Interviewer: We start with a nanobody against the NTF2-related export protein of Steinernema, possibly just one domain of it.

Target sequence: MAAASALTKEDEEVCQSTNEFVKIYHKTVDQNRSRLNHLYCLQKATLVWNGTPVEGPDDIQAFWEKLPTSTHRMNTLDAQKMVVPNMDGILITITGNVTFDGPAGDHVFTHSLVLEKEDGIYKVRSDQYRFLD

Starting nanobody: QVQLQESGGGLVQAGGSLRVSCAASGRPFSDLSVAWFRQAPGKEREFLAAMGFDETTQYGDSVRGRFTISRDYAKNSVDLQLDGLRPEDTAVYYCAAGRGYVVRTYPERYAYWGQGTQVTVSS

A model of the two together, with the target as the first chain:
Amino acid sequence: MAAASALTKEDEEVCQSTNEFVKIYHKTVDQNRSRLNHLYCLQKATLVWNGTPVEGPDDIQAFWEKLPTSTHRMNTLDAQKMVVPNMDGILITITGNVTFDGPAGDHVFTHSLVLEKEDGIYKVRSDQYRFLD
Amino acid sequence: QVQLQESGGGLVQAGGSLRVSCAASGRPFSDLSVAWFRQAPGKEREFLAAMGFDETTQYGDSVRGRFTISRDYAKNSVDLQLDGLRPEDTAVYYCAAGRGYVVRTYPERYAYWGQGTQVTVSS
């Protein structure tokens, strides 16, 4: 009973914060990339960007910093508590449109993120970002 | 776990100013939403100010224009500047940190709390 009650409370907290996390993430990527590394786990964080892996929060931030300024617009968001043994995480799947300044232009994108608590705060453990068009 | 420590309270005359500070043990405030509340005897905790991960701020109506929340990077703290103090500002001032990145105004949305620092404003 106590373990089930703790999970239910955590589930409610996660549901309340998922939309807020994604808004913070997109705002950070679009407007303040110098703090993007703070949203990734220190241990073993990985981004796969259109098939290219980037490892570690600082390198992920540096990768985004080299891209033109972006504006992300989310169309859909789905979030689900992970049902995987020995993993306490959240799977988030986003679809939307992104505009990059300059010739990089407009794209339809999908972004899948696995969040995991690190020192009591959800951060990105792993994500995949892909243009669909 | 996050451990919070307030400092800077004290006695001040009406019209005066005071700065209270909140530091987190073992974690930079850059990752946390942080808020200040106060509680006078016999009253509920009152929201004063909050700052989120993206540095968005929000203020309670009773303190808008008089109190200023800010981050002190040298001290790794989140501070509240209290200006134009009045006797009714006398209270214990509490620092709180959230479970995530955004500001909230209700005390139950904050998971971590400091012990409080007394601010007393004399007539």

How does the nanobody sit?

Designer: All structures and outcomes here come from computation, with none measured in an experiment. Numbering is sequential along each chain, not an antibody scheme.

The nanobody's three CDR loops meet a patch of target helices, strands and loops. Binder Phe53, Tyr101 and Val102 gather around target Ile24. Around them, binder Arg27, Asp31, Asp54 and Arg104 form salt bridges with target Asp119, Lys123, Lys27 and Glu20, respectively.

Interviewer: What does F53Y in CDR2 do?

Designer: Predicted affinity is far lower than for the starting design. Binder Phe53 rests against target Ile24, Arg35, His38 and Leu39, and its backbone hydrogen-bonds to Arg35. With tyrosine, the nanobody cannot be placed reliably. The added hydroxyl may lack room or a polar partner there.

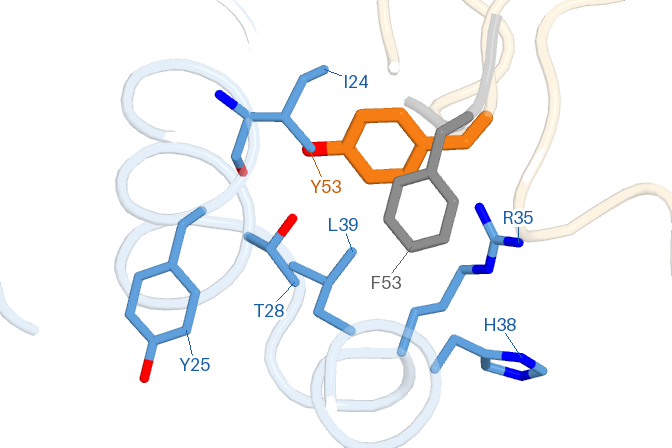
F53Y is laid onto the earlier pose, with the old side chain gray, the new one orange, and target residues including Ile24, Arg35, His38 and Leu39 blue. Only one of the repeated predictions is pictured each time, with dashes for its possible hydrogen bonds; a bond that most other predictions lack is treated as absent in the text.

Interviewer: And D54N, next door?

Designer: It is expected to reduce affinity sharply. Binder Asp54 lies against target Ile24 and Lys27, forming a salt bridge with the lysine. Asparagine is similar in size but neutral, and the variant has no dependable pose, which suggests that the charge matters.

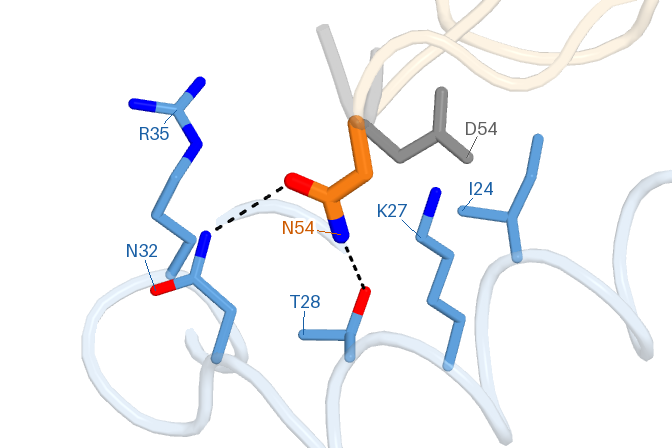
D54N is shown with target Ile24, Lys27 and Thr28.

Interviewer: How does S30L in CDR1 fare?

Designer: Predicted affinity is higher, making this the best design so far, and Leu30 carries forward. Both serine and leucine hydrogen-bond to target Arg35 through the binder's backbone, so the contacts don't explain the gain.

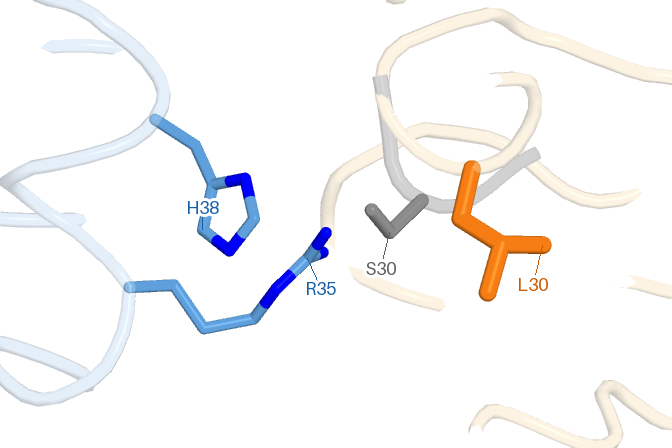
S30L appears beside target Arg35 and His38.

Interviewer: What about Y101F in CDR3?

Designer: It is predicted to weaken binding greatly relative to the best design so far. Binder Tyr101 nestles among target Phe21, Ile24, Leu39 and Ile121 and hydrogen-bonds to the backbone of target Tyr122. Phenylalanine keeps the ring but lacks the hydroxyl, and the pose becomes uncertain. That hydrogen bond probably helps anchor the loop.

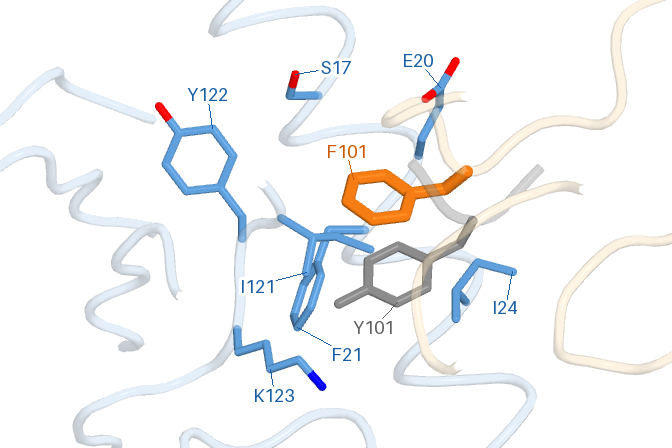
Y101F is laid onto the earlier pose, among target Phe21, Ile24, Ile121 and Tyr122.

Interviewer: What happens with R104L, also in CDR3?

Designer: Predicted affinity is much lower. Binder Arg104 pairs with Glu20 on a target helix, a salt bridge that leucine cannot make. No trustworthy arrangement emerges for the variant, plausibly because a hydrocarbon side chain offers that carboxylate nothing in return.

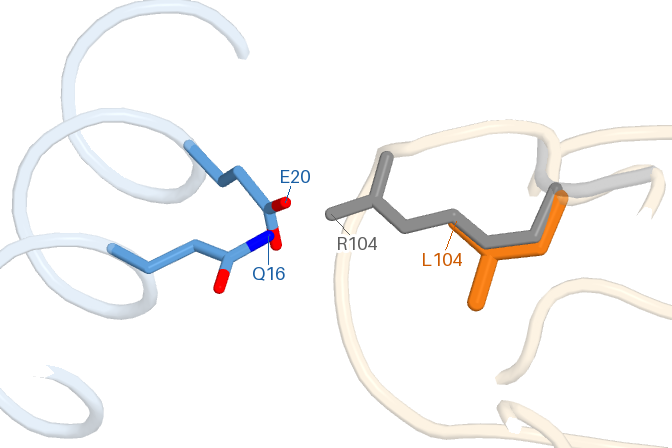
R104L is overlaid on the earlier pose near target Gln16 and Glu20.

Interviewer: And F53E, R99V and Y101I together?

Designer: The combination is expected to reduce affinity severely. It removes the binder's two aromatic rings from target Ile24 and Leu39, along with binder Arg99, which only grazes target Gly120 and Ile121. The new placement is unresolved. A charge on a hydrophobic patch and the lost tyrosine hydrogen bond are plausible costs, but no single change can be blamed.

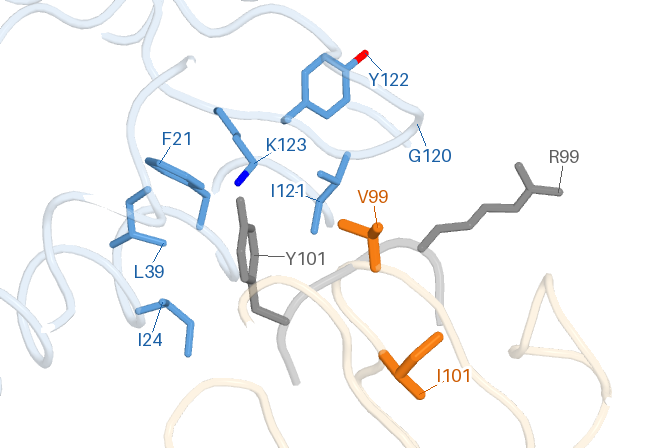
Y101I and R99V are laid onto the earlier pose, with target Phe21, Ile24, Gly120 and Ile121.

Interviewer: How about V102R in CDR3?

Designer: This change is predicted to weaken binding markedly. Binder Val102 sits against target Glu20 and Ile24. Arginine could in principle pair with the glutamate, but the variant finds no reliable fit. It may be too long for the space, or be repelled by nearby target Lys23 and Lys27.

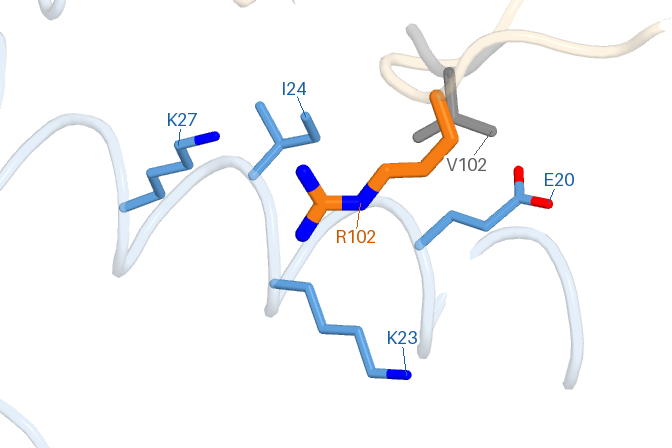
V102R is overlaid on the earlier pose beside target Glu20, Lys23, Ile24 and Lys27.

Interviewer: What does Y101Q do?

Designer: Predicted affinity is far lower. Glutamine can form hydrogen bonds, but lacks the broad ring that binder Tyr101 sets against target Phe21 and its neighbors, and the pose is uncertain. Taken with Y101F, this suggests that the site needs both ring and hydroxyl.

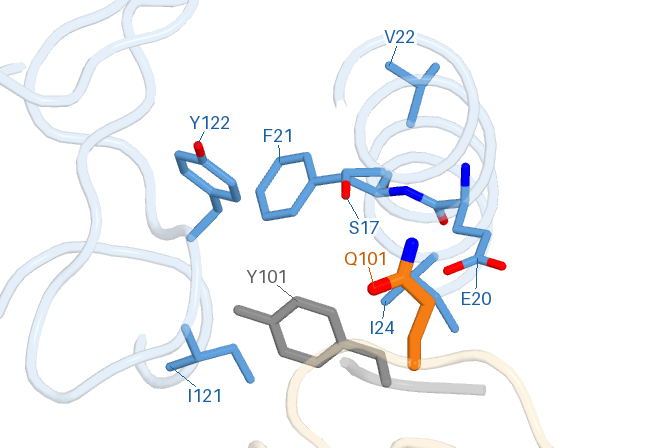
Y101Q is laid onto the earlier pose, with target Phe21, Ile24, Ile121 and Tyr122.

Interviewer: And D31W in CDR1?

Designer: It is expected to reduce affinity greatly. Binder Asp31 hydrogen-bonds to target His38 and forms a salt bridge with target Lys123. With tryptophan, the complex is poorly defined. Lost charge, added bulk or both could be responsible.

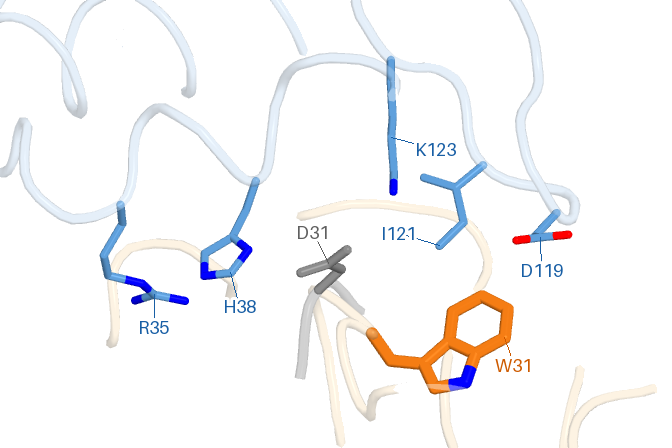
D31W is shown with target Arg35, His38 and Lys123.

Interviewer: How does D54M compare?

Designer: Its predicted affinity is much lower than that of the best design so far. Methionine might cover target Ile24, but cannot replace the salt bridge to target Lys27, and no convincing pose results. Polar and hydrophobic replacements both fare badly, again pointing to the negative charge.

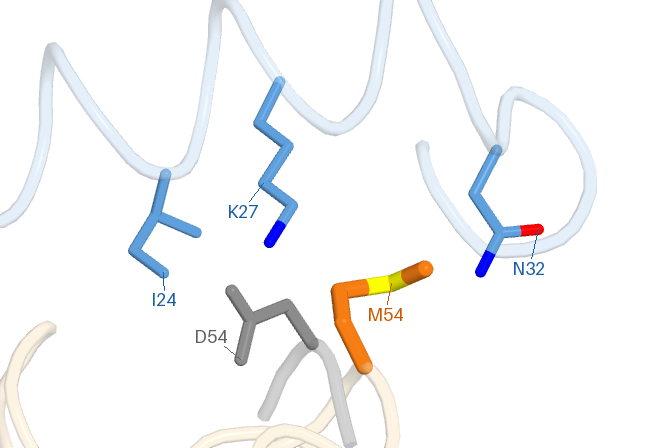
D54M is overlaid on the earlier pose near target Ile24, Lys27 and Asn32.

Interviewer: What about P28T in CDR1?

Designer: It is expected to enhance affinity, and Thr28 joins Leu30 in the best design so far. Binder Pro28 has no consistent contact with the target, whereas threonine leans against Asp119 in a target loop and hydrogen-bonds to it. A hydroxyl suits that carboxylate, and the new bond may outweigh the packing that binder Arg27 loses against the same residue.

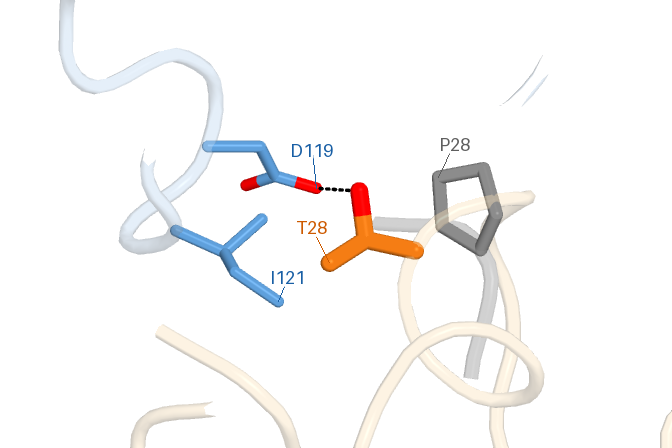
P28T appears with target Asp119 and Ile121.

Interviewer: And G100S in CDR3?

Designer: Predicted affinity is essentially unchanged, so the best design so far stands. Binder Gly100 brushes target Ile121, and serine adds only a glancing contact with target Glu20, apparently too little to matter.

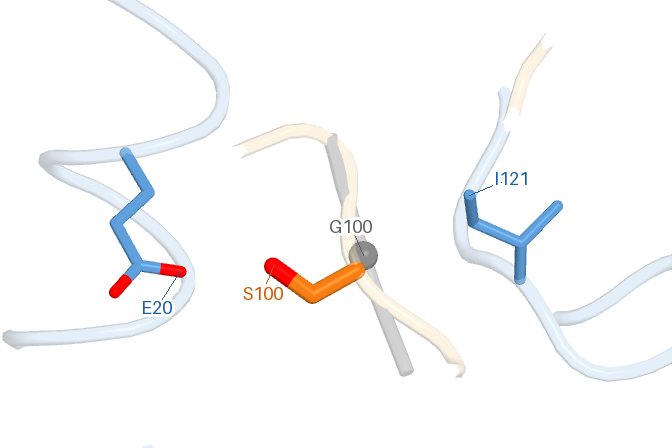
G100S is shown with target Glu20 and Ile121.

Interviewer: What comes of combining L30F, D31H and L32G in CDR1?

Designer: Together they are predicted to weaken binding. Binder position 30 loses its backbone hydrogen bond to target Arg35. Binder Asp31, which by now bridges to both target Arg35 and Lys123, gives way to a histidine that contacts target His38 and hydrogen-bonds to its backbone, but makes neither salt bridge. Binder Leu32 rests on target Ile121, which glycine hardly reaches.

New contacts from binder Val2 to target Asp119 and binder Phe53 to target Thr28 evidently don't compensate. The lost salt bridges are a likely cost, though this variant doesn't isolate them.

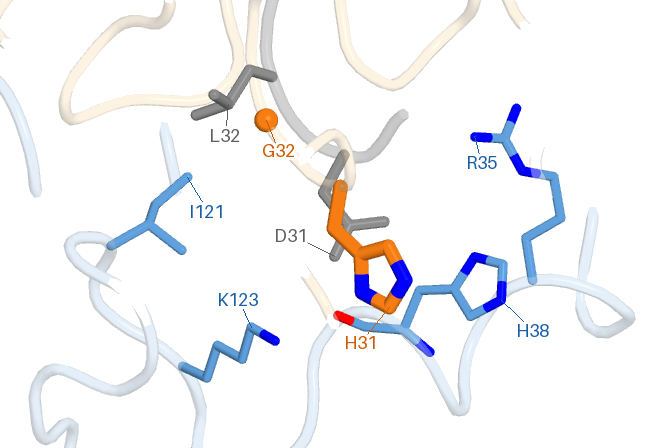
D31H and L32G are shown with target Arg35, His38, Ile121 and Lys123.

Interviewer: How about L32A, F53R and Y101R?

Designer: Predicted affinity is far lower. Alanine shortens the binder side chain that meets target Ile121, while arginines replace both rings around target Ile24 and Leu39. The nanobody has no settled position. Positive charges probably suit this hydrophobic patch and its basic neighbors poorly, but the individual effects can't be separated.

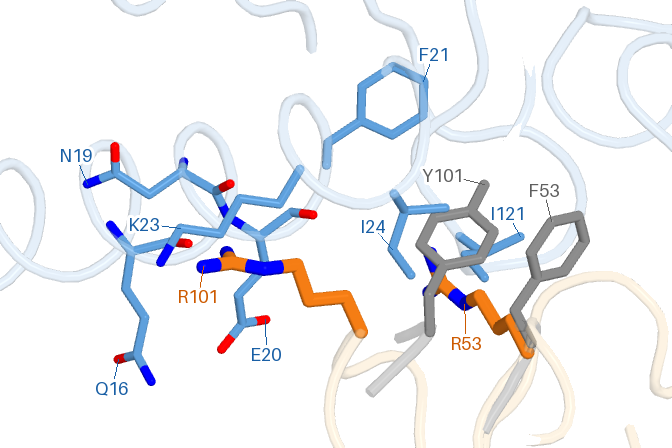
F53R and Y101R are laid onto the earlier pose, with target Glu20, Phe21, Ile24 and Ile121.

Interviewer: And R99L, G100S and A111N, all in CDR3?

Designer: This set is predicted to strengthen binding, and all three changes are kept. Where binder Arg99 only skims target Gly120 and Ile121, leucine settles against Gly120. Binder Ser100 lightly brushes target Glu20 and Ile121, and position 111 makes no lasting target contact before or after. Meanwhile, binder Thr28 loses its hydrogen bond and packing with target Asp119.

Leucine may fit well against the backbone that a glycine leaves exposed. But G100S alone makes little difference and neither other change is isolated, so the credit belongs to the set.

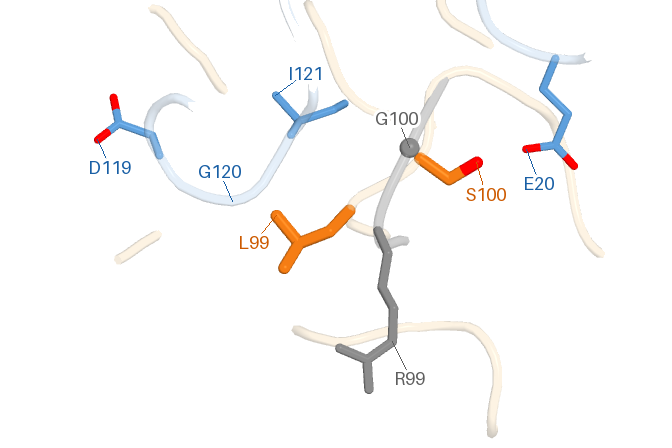
R99L and G100S appear with target Glu20, Asp119, Gly120 and Ile121.

Interviewer: Which design is best overall?

Designer: The one carrying P28T, S30L, R99L, G100S and A111N. Its predicted affinity is far higher than the starting design's, and its interface is modelled with confidence. Among its contacts, binder Thr56 hydrogen-bonds to target Lys27, and binder framework residue Tyr73 lies against target Arg35. Binder Arg71 remains close to that arginine despite their like charges.

Final sequence: QVQLQESGGGLVQAGGSLRVSCAASGRTFLDLSVAWFRQAPGKEREFLAAMGFDETTQYGDSVRGRFTISRDYAKNSVDLQLDGLRPEDTAVYYCAAGLSYVVRTYPERYNYWGQGTQVTVSS

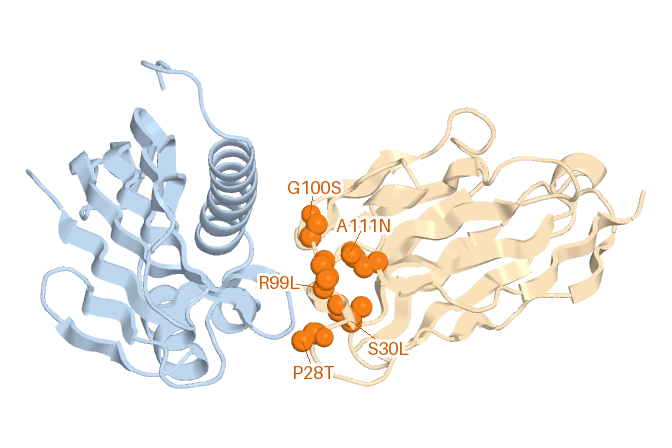
The whole final complex is shown with the target pale blue, the binder pale orange, and side chains that differ from the start as orange spheres.

Interviewer: So what does this target want from a binder?

Designer: The predictions favor a hydrophobic center around target Ile24 and Leu39. On the binder, that means phenylalanine at 53, a compact valine at 102, and tyrosine at 101, whose hydroxyl can reach the backbone of target Tyr122. Around the center they favor complementary charges: binder Asp31 facing target Arg35 and Lys123, Asp54 facing target Lys27, and Arg104 facing target Glu20.

They disfavor removing those charges, putting charged side chains in the center, and even swapping phenylalanine and tyrosine at 53 or 101. The predicted gains lie at the binder's more lightly engaged positions, with threonine at 28, leucine at 30, and Leu99, Ser100 and Asn111 as a group.